User: What chemical problem does a binder face on this nuclear transport factor 2 family protein from Mycobacterium sp. URHB0044?

Target: MTAGQNTVDAAAWVREHYATGTDALSVEGFVRDLADDVRMVSPAGELSGLAAVRASARALFSVLSALRHEIHTVATPSPSTIVVDATVTYWFLSGHQTSLPAVTTFQMRDGQVAIIHLDMDMTALRPAT

Starting minibinder: MSRVEELLRELVEEFKDQLGPNVEFIVEFLEIAMEVGPDESEEEAAERFVERARRDPGYLLGKLLF

Backbone model:
């Protein structure tokens, strides 16, 4: 059991993680608390290892002018699990904007993120093609 | 340029109106993230990936957005 993790501490960690990482478009900020063997899992597949996740962040942030999480809830169903319900807005350098509901689950291990599980439903939105 | 890179670049260019003109990091990421099955070549995996992404536009965005 991971000591000290509660909903208040988890919400504070989530806000800091987004503020210094994704919402700052900072690759270093995003990967700071990730384990070397982190897995990032989504309906589109899985990325294994810090190098692959770093490449993912570099790719996404390179086409954005801004990214913002609007957090609706943060839950801690166990001491090692943080579940975030948010709306994520992406502002592309092209001028396009997309907002998506997202549920993100962080599985913690020894103070680092071991798994990021992403539930984002793209079927309700049509990308510009 | 490799055939894999050509296939991925062509796919990503289809999204450039949304993503913008500089998509080099996207292509590089997809080369890293693309899974190659035990019974297929890298070219076959890229063809499978591209076909899936063209059939299901949410698939490519789902790989990119987090």

Expert: The site is largely nonpolar, mixing aromatic, leucine and methionine side chains with small alanines and serines. A binder must cover this uneven surface without crowding it or burying unpaired polar groups. All structures and binding outcomes here are computed, not measured.

User: Take L64Y on the starting design. Binder Leu64 only grazes target Leu60.

Expert: Predicted affinity is far lower, and the mutant has no reliable placement. Tyrosine may be too bulky beside the target helix. The start remains the current lead.

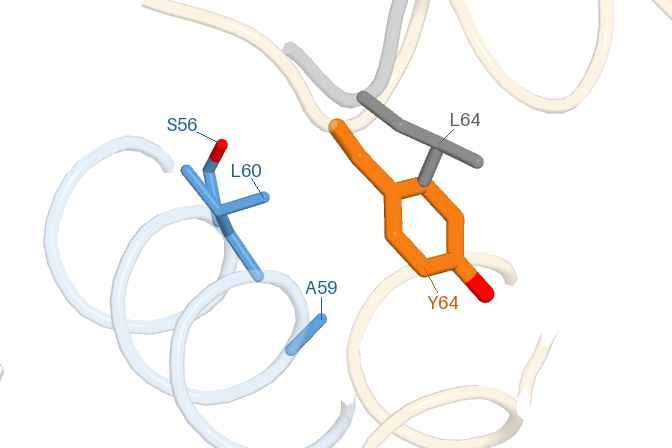
L64Y near target Ser56, Ala59 and Leu60, with the old side chain gray, the new one orange and target residues blue. Here and below, any dashes link polar atoms that lie close in one sampled model; the text follows the consensus of the predictions, so the two can differ.

User: What about F25H? Phe25, in the binder's second helix, rests on target Arg58, Ala59 and Ser62.

Expert: It comes out ahead in the prediction and becomes the current lead. Histidine keeps Arg58 and Ser62 but loses Ala59. A more polar ring may suit those polar neighbours, though the contacts show no obvious gain.

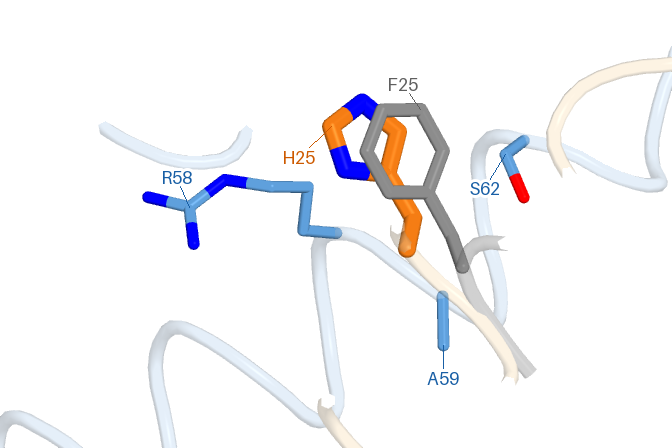
F25H beside target Arg58, Ala59 and Ser62.

User: And I26N, F29W and L64G? Binder Ile26 touches target Val63, Phe29 covers target Leu47, Ala55, Ser56 and Ala59, and Leu64 skims target Ala59 and Leu60.

Expert: The predicted loss is large, with no dependable complex. Stripping two hydrophobic side chains and enlarging a ring could each disturb the fit.

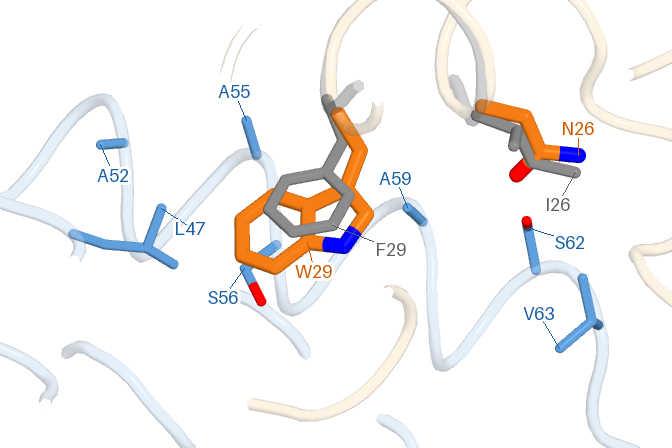
F29W and I26N, overlaid on the earlier pose, near target Leu47, Ala55 and Val63.

User: How does I32R fare? Binder Ile32 sits against target Ala52.

Expert: It is a poorer predicted binder. Arginine merely brushes target Ala51 and Ala55, which probably trades compact packing for a charge without a partner.

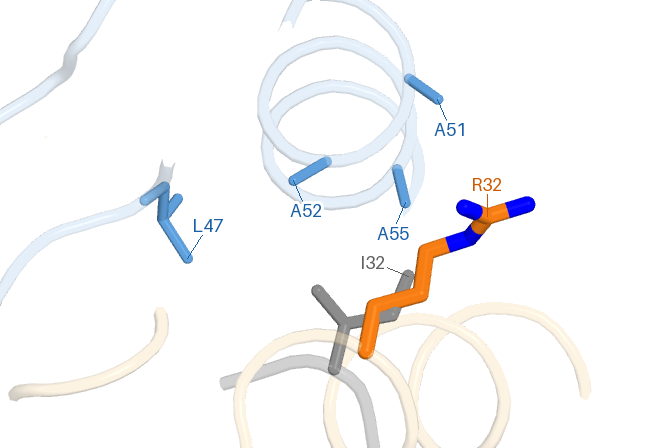
I32R near target Ala51, Ala52 and Ala55.

User: Consider G62V, L64Y and F66V. Binder Gly62 lies lightly against target Ala44, Met122 and Leu125, and Leu64 against Ala59 and Leu60. The binder's terminal Phe66 nestles among target Phe30, Met40, Ala57, Leu60 and Phe61, its backbone hydrogen-bonding to Tyr90.

Expert: This mutant is predicted to bind far more weakly, and its position is uncertain. L64Y was damaging alone and could be enough to explain it.

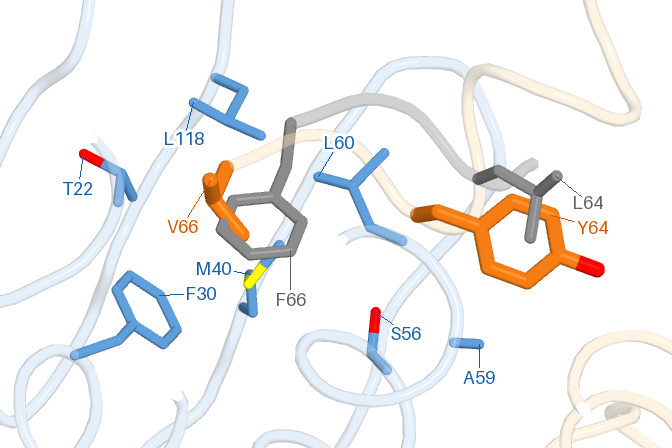
F66V and L64Y among target Phe30, Met40, Ala59 and Leu60.

User: What does F29R do, replacing the ring over target Leu47, Ala55, Ser56 and Ala59?

Expert: It falls far behind in the prediction, leaving no trustworthy pose. That mostly nonpolar patch likely cannot compensate for burying a charge.

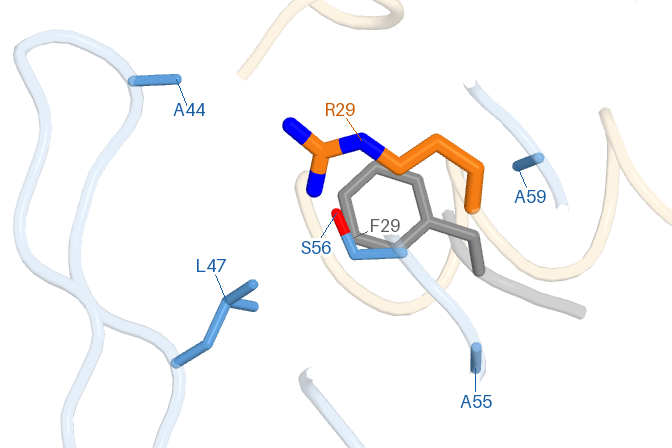
F29R near target Leu47, Ala55, Ser56 and Ala59.

User: And F66V alone, in the target pocket around Phe30, Leu60 and Phe61?

Expert: Predicted affinity is lower. Valine still reaches target Phe30, Met40, Ala57 and Phe61, but loses Leu60 and the backbone hydrogen bond to Tyr90. It seems too short to fill the pocket, despite added binder contacts elsewhere.

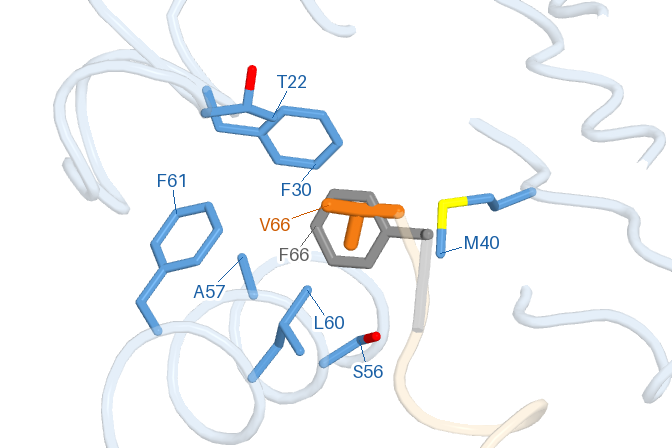
F66V among target Phe30, Met40, Ala57, Leu60 and Phe61.

User: Take Q18E, H25I and E28G. Binder Gln18 grazes target Ser94, His25 meets target Arg58 and Ser62, and Glu28 has no consistent partner.

Expert: This is a much poorer predicted binder, without a credible docking. Losing the ring could matter, as could a helix-loosening glycine, but the effects are inseparable.

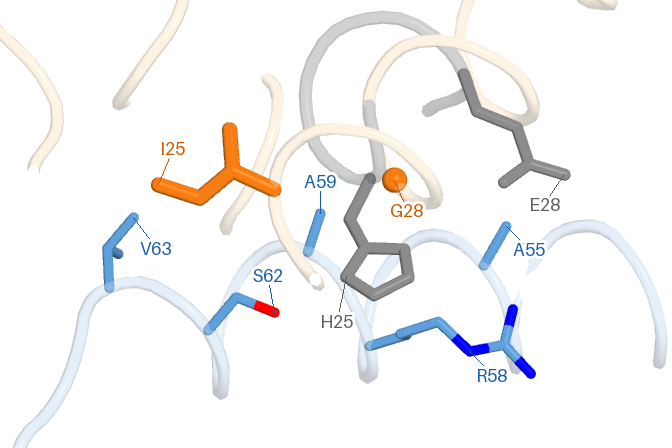
H25I and E28G near target Ala55, Arg58 and Ser62.

User: What about Q18Y, N22L and G62Q? Binder Gln18 is near target Ser94, Asn22 hydrogen-bonds to target Ser62's backbone, and Gly62 skims target Ala44, Met122 and Leu125.

Expert: Together they give a predicted loss. Binder Tyr18 gains target Phe92, His96, Pro127 and a backbone hydrogen bond to Ser94, while binder Gln62 meets target Met122. Binder Leu22 loses the hydrogen bond, a possible cost. More contact need not mean a better fit.

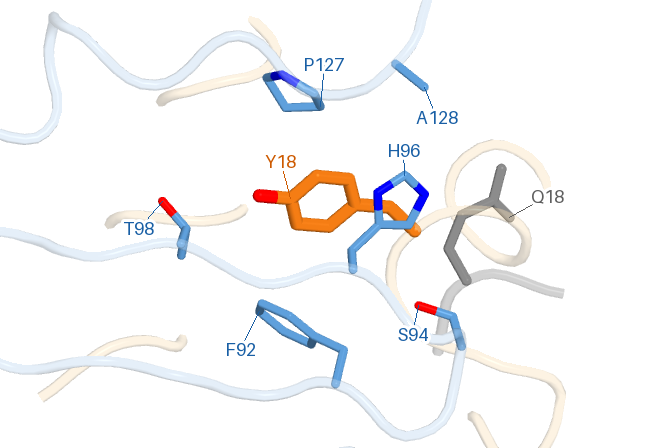
Q18Y near target Phe92, Ser94, His96 and Pro127.

User: And F29Y with G58S? Binder Phe29 covers the target's Leu47 patch, and Gly58 just reaches target Leu125.

Expert: Predicted affinity is about the same, so the current lead stays. Tyrosine keeps the ring's contacts, and serine meets target Met122. The extra hydroxyls appear tolerated.

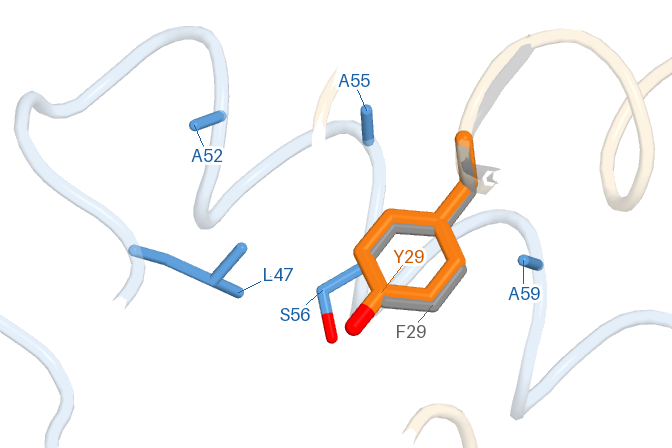
F29Y over target Leu47, Ala55, Ser56 and Ala59.

User: Suppose F29Y comes with Q18E and L65F. Besides that same ring, these replace binder Gln18 by target Ser94 and binder Leu65 against target Tyr90, Phe92 and Leu125.

Expert: The mutant comes out behind in the prediction. Binder Tyr29 keeps its patch, Glu18 touches target Pro127, and Phe65 adds target Leu60. The contacts don't explain the loss, though F29Y's earlier tolerance casts suspicion on the other swaps.

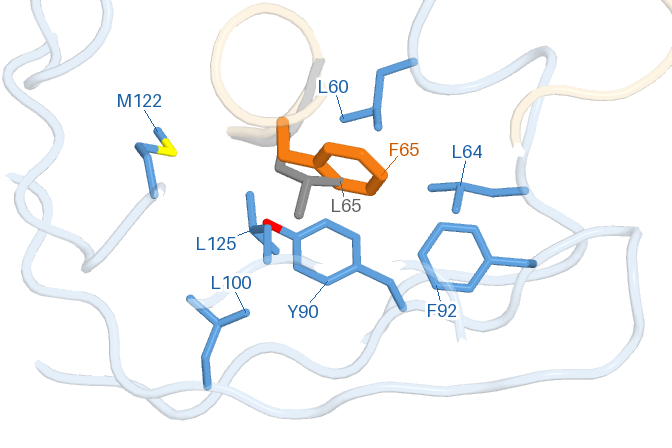
L65F among target Leu60, Tyr90, Phe92 and Leu125.

User: How about F29E, A33L and L65N? Binder Phe29 covers target Leu47, Ala33 grazes it, and Leu65 contacts target Tyr90, Phe92 and Leu125.

Expert: It is predicted to bind more weakly. Binder Glu29 leaves target Leu47 and Ser56, which binder Leu33 takes over. Binder Asn65 hydrogen-bonds to target Tyr90 but loses Phe92 and Leu125. The polar replacements probably sacrifice too much hydrophobic packing.

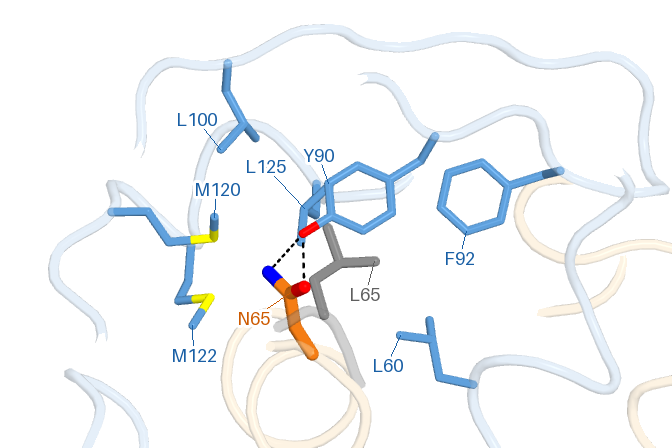
L65N near target Tyr90, Phe92, Met122 and Leu125.

User: Consider H25I, L61R and L65P. Binder His25 meets target Arg58 and Ser62, while binder Leu61 and Leu65 share target Phe92 and Leu125.

Expert: Predicted affinity is much lower, with no convincing arrangement. Charge on a hydrophobic face, proline's backbone constraint and the missing ring are all plausible causes.

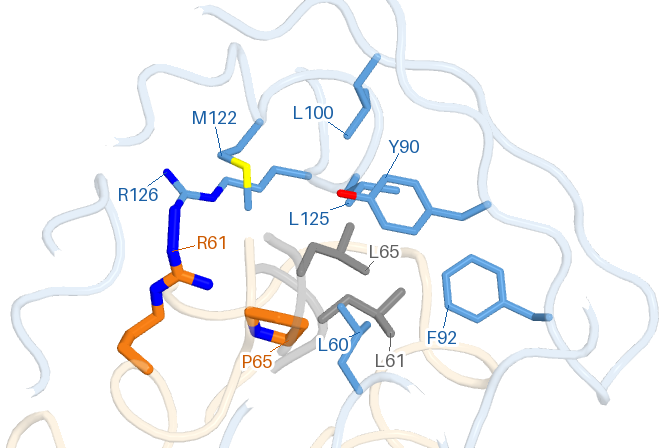
L65P and L61R near target Tyr90, Phe92 and Leu125.

User: What of H25F with A53V? Binder His25 lies on target Arg58 and Ser62, and Ala53, in the binder's third helix, makes no lasting target contact.

Expert: This is a better predicted binder and becomes the current lead. The restored phenylalanine keeps both partners, and binder Leu65 gains target Met122. Only A53V now differs from the start, so valine probably helps. It stays off the interface, perhaps firming the binder's fold.

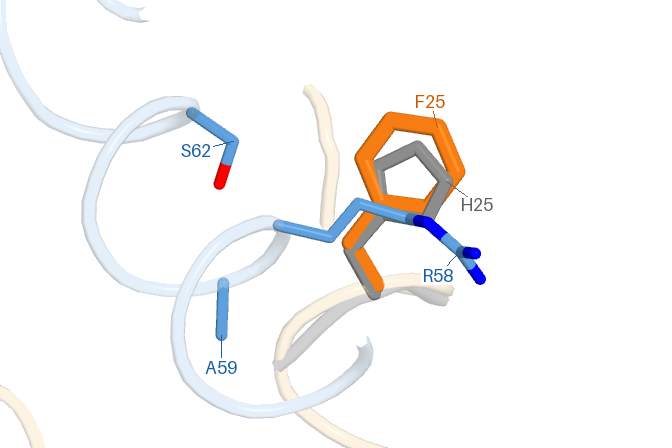
H25F beside target Arg58, Ala59 and Ser62.

User: And F29L with L65Q? Binder Phe29 spans the target's Leu47 patch, and Leu65 touches target Tyr90, Phe92, Met122 and Leu125.

Expert: The result is a large predicted loss, and the binding geometry is unresolved. Leucine may cover too little, and glutamine may be too polar for its surroundings.

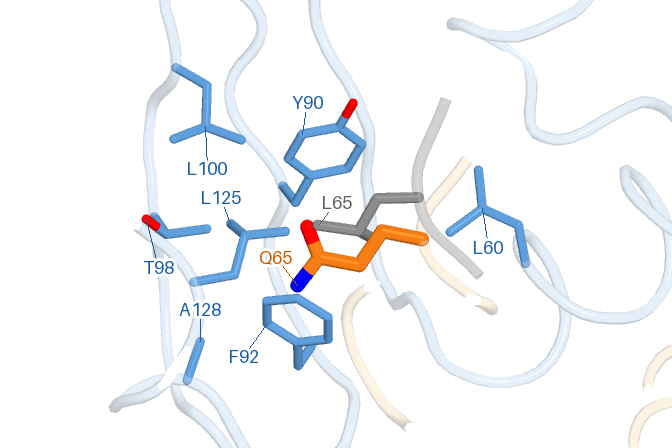
L65Q, overlaid on the earlier pose, near target Tyr90, Phe92 and Leu125.

User: Take F29Y, G58S and L61I. Binder Phe29 lies on the target's Leu47 patch, Gly58 brushes target Arg126, and Leu61 rests on target Phe92.

Expert: Predicted affinity is higher, and all three enter the current lead. Binder Tyr29 and Ile61 keep their partners, binder Ser58 meets target Leu125, and binder Leu64 gains target Val63. The first two swaps were neutral earlier, hinting that isoleucine's shape helps, but that was on a different background.

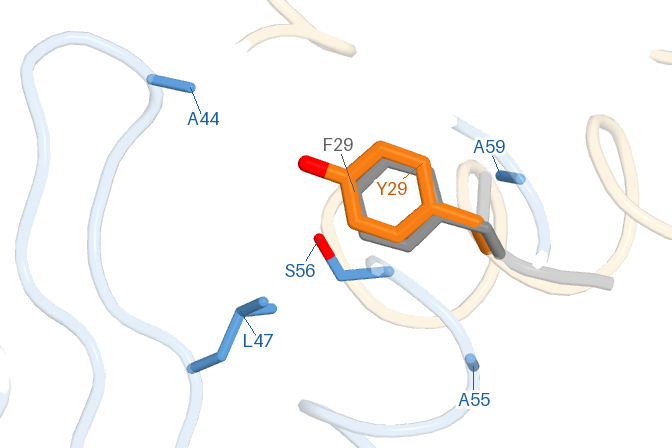
F29Y near target Ala44, Leu47, Ala55, Ser56 and Ala59.

User: What does N22A do? Asn22, in a binder loop, leans on target Ser62.

Expert: The prediction is essentially level, and the current lead stands. Alanine hardly reaches Ser62, suggesting that this contact contributes little here.

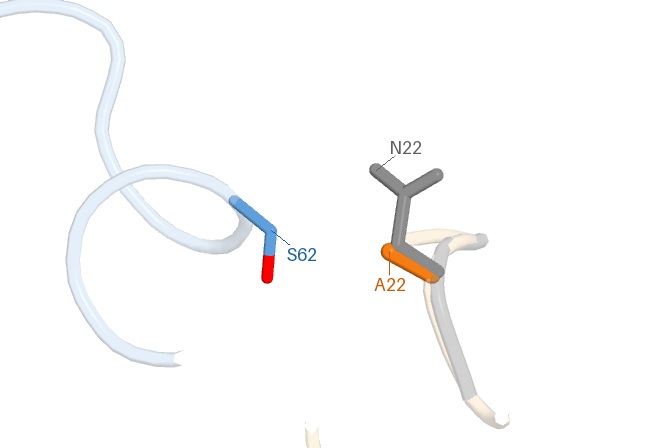
N22A beside target Ser62.

User: And D17F, F25R and F66L? Binder Asp17 grazes target Ser94, Phe25 lies on target Arg58, and Phe66 fills the target's Phe30 pocket.

Expert: It comes out far behind in the prediction. Binder Phe17 makes a backbone hydrogen bond to target Ser94, and binder Leu66 keeps most pocket contacts. Binder Arg25 shifts to target Ser62, and binder Glu28 loses its salt bridge with target Arg58. Repulsion between the arginines may contribute, though no swap is isolated.

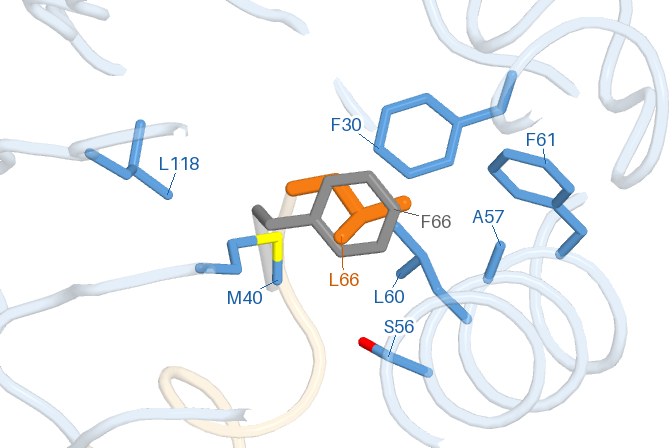
F66L among target Phe30, Met40, Leu60 and Phe61.

User: Which design is best overall, and what does this target want?

Expert: The one carrying F29Y, A53V, G58S and L61I is predicted to bind far more tightly than the start, with a confidently modelled interface.

Final sequence: MSRVEELLRELVEEFKDQLGPNVEFIVEYLEIAMEVGPDESEEEAAERFVERVRRDPSYLIGKLLF

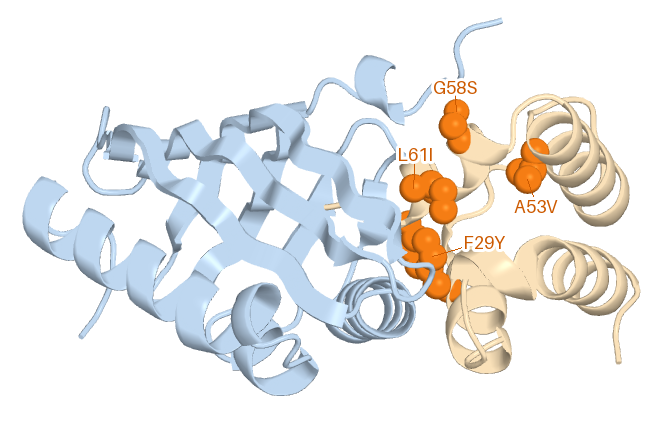
The final complex, target pale blue and binder pale orange, with side chains that differ from the start as orange spheres.

The predictions favor two hydrophobic anchors. One is the binder's tail, with Phe66 in the target pocket around Phe30, Met40, Leu60 and Phe61, supported by binder Leu65 and Ile61 against target Phe92. The other is phenylalanine or tyrosine at binder position 29, over target Leu47, Ala55, Ser56 and Ala59.

Around these, they favor binder Ile32 on target Ala52, a ring at binder position 25, and binder Glu28 paired with target Arg58. Valine at binder position 53 appears to help indirectly, while position 22 tolerates alanine.

They argue against arginine at binder positions 29 or 32, tyrosine at 64 and valine at 66. Polar residues at 65 also look unfavorable, though they appear only alongside other swaps.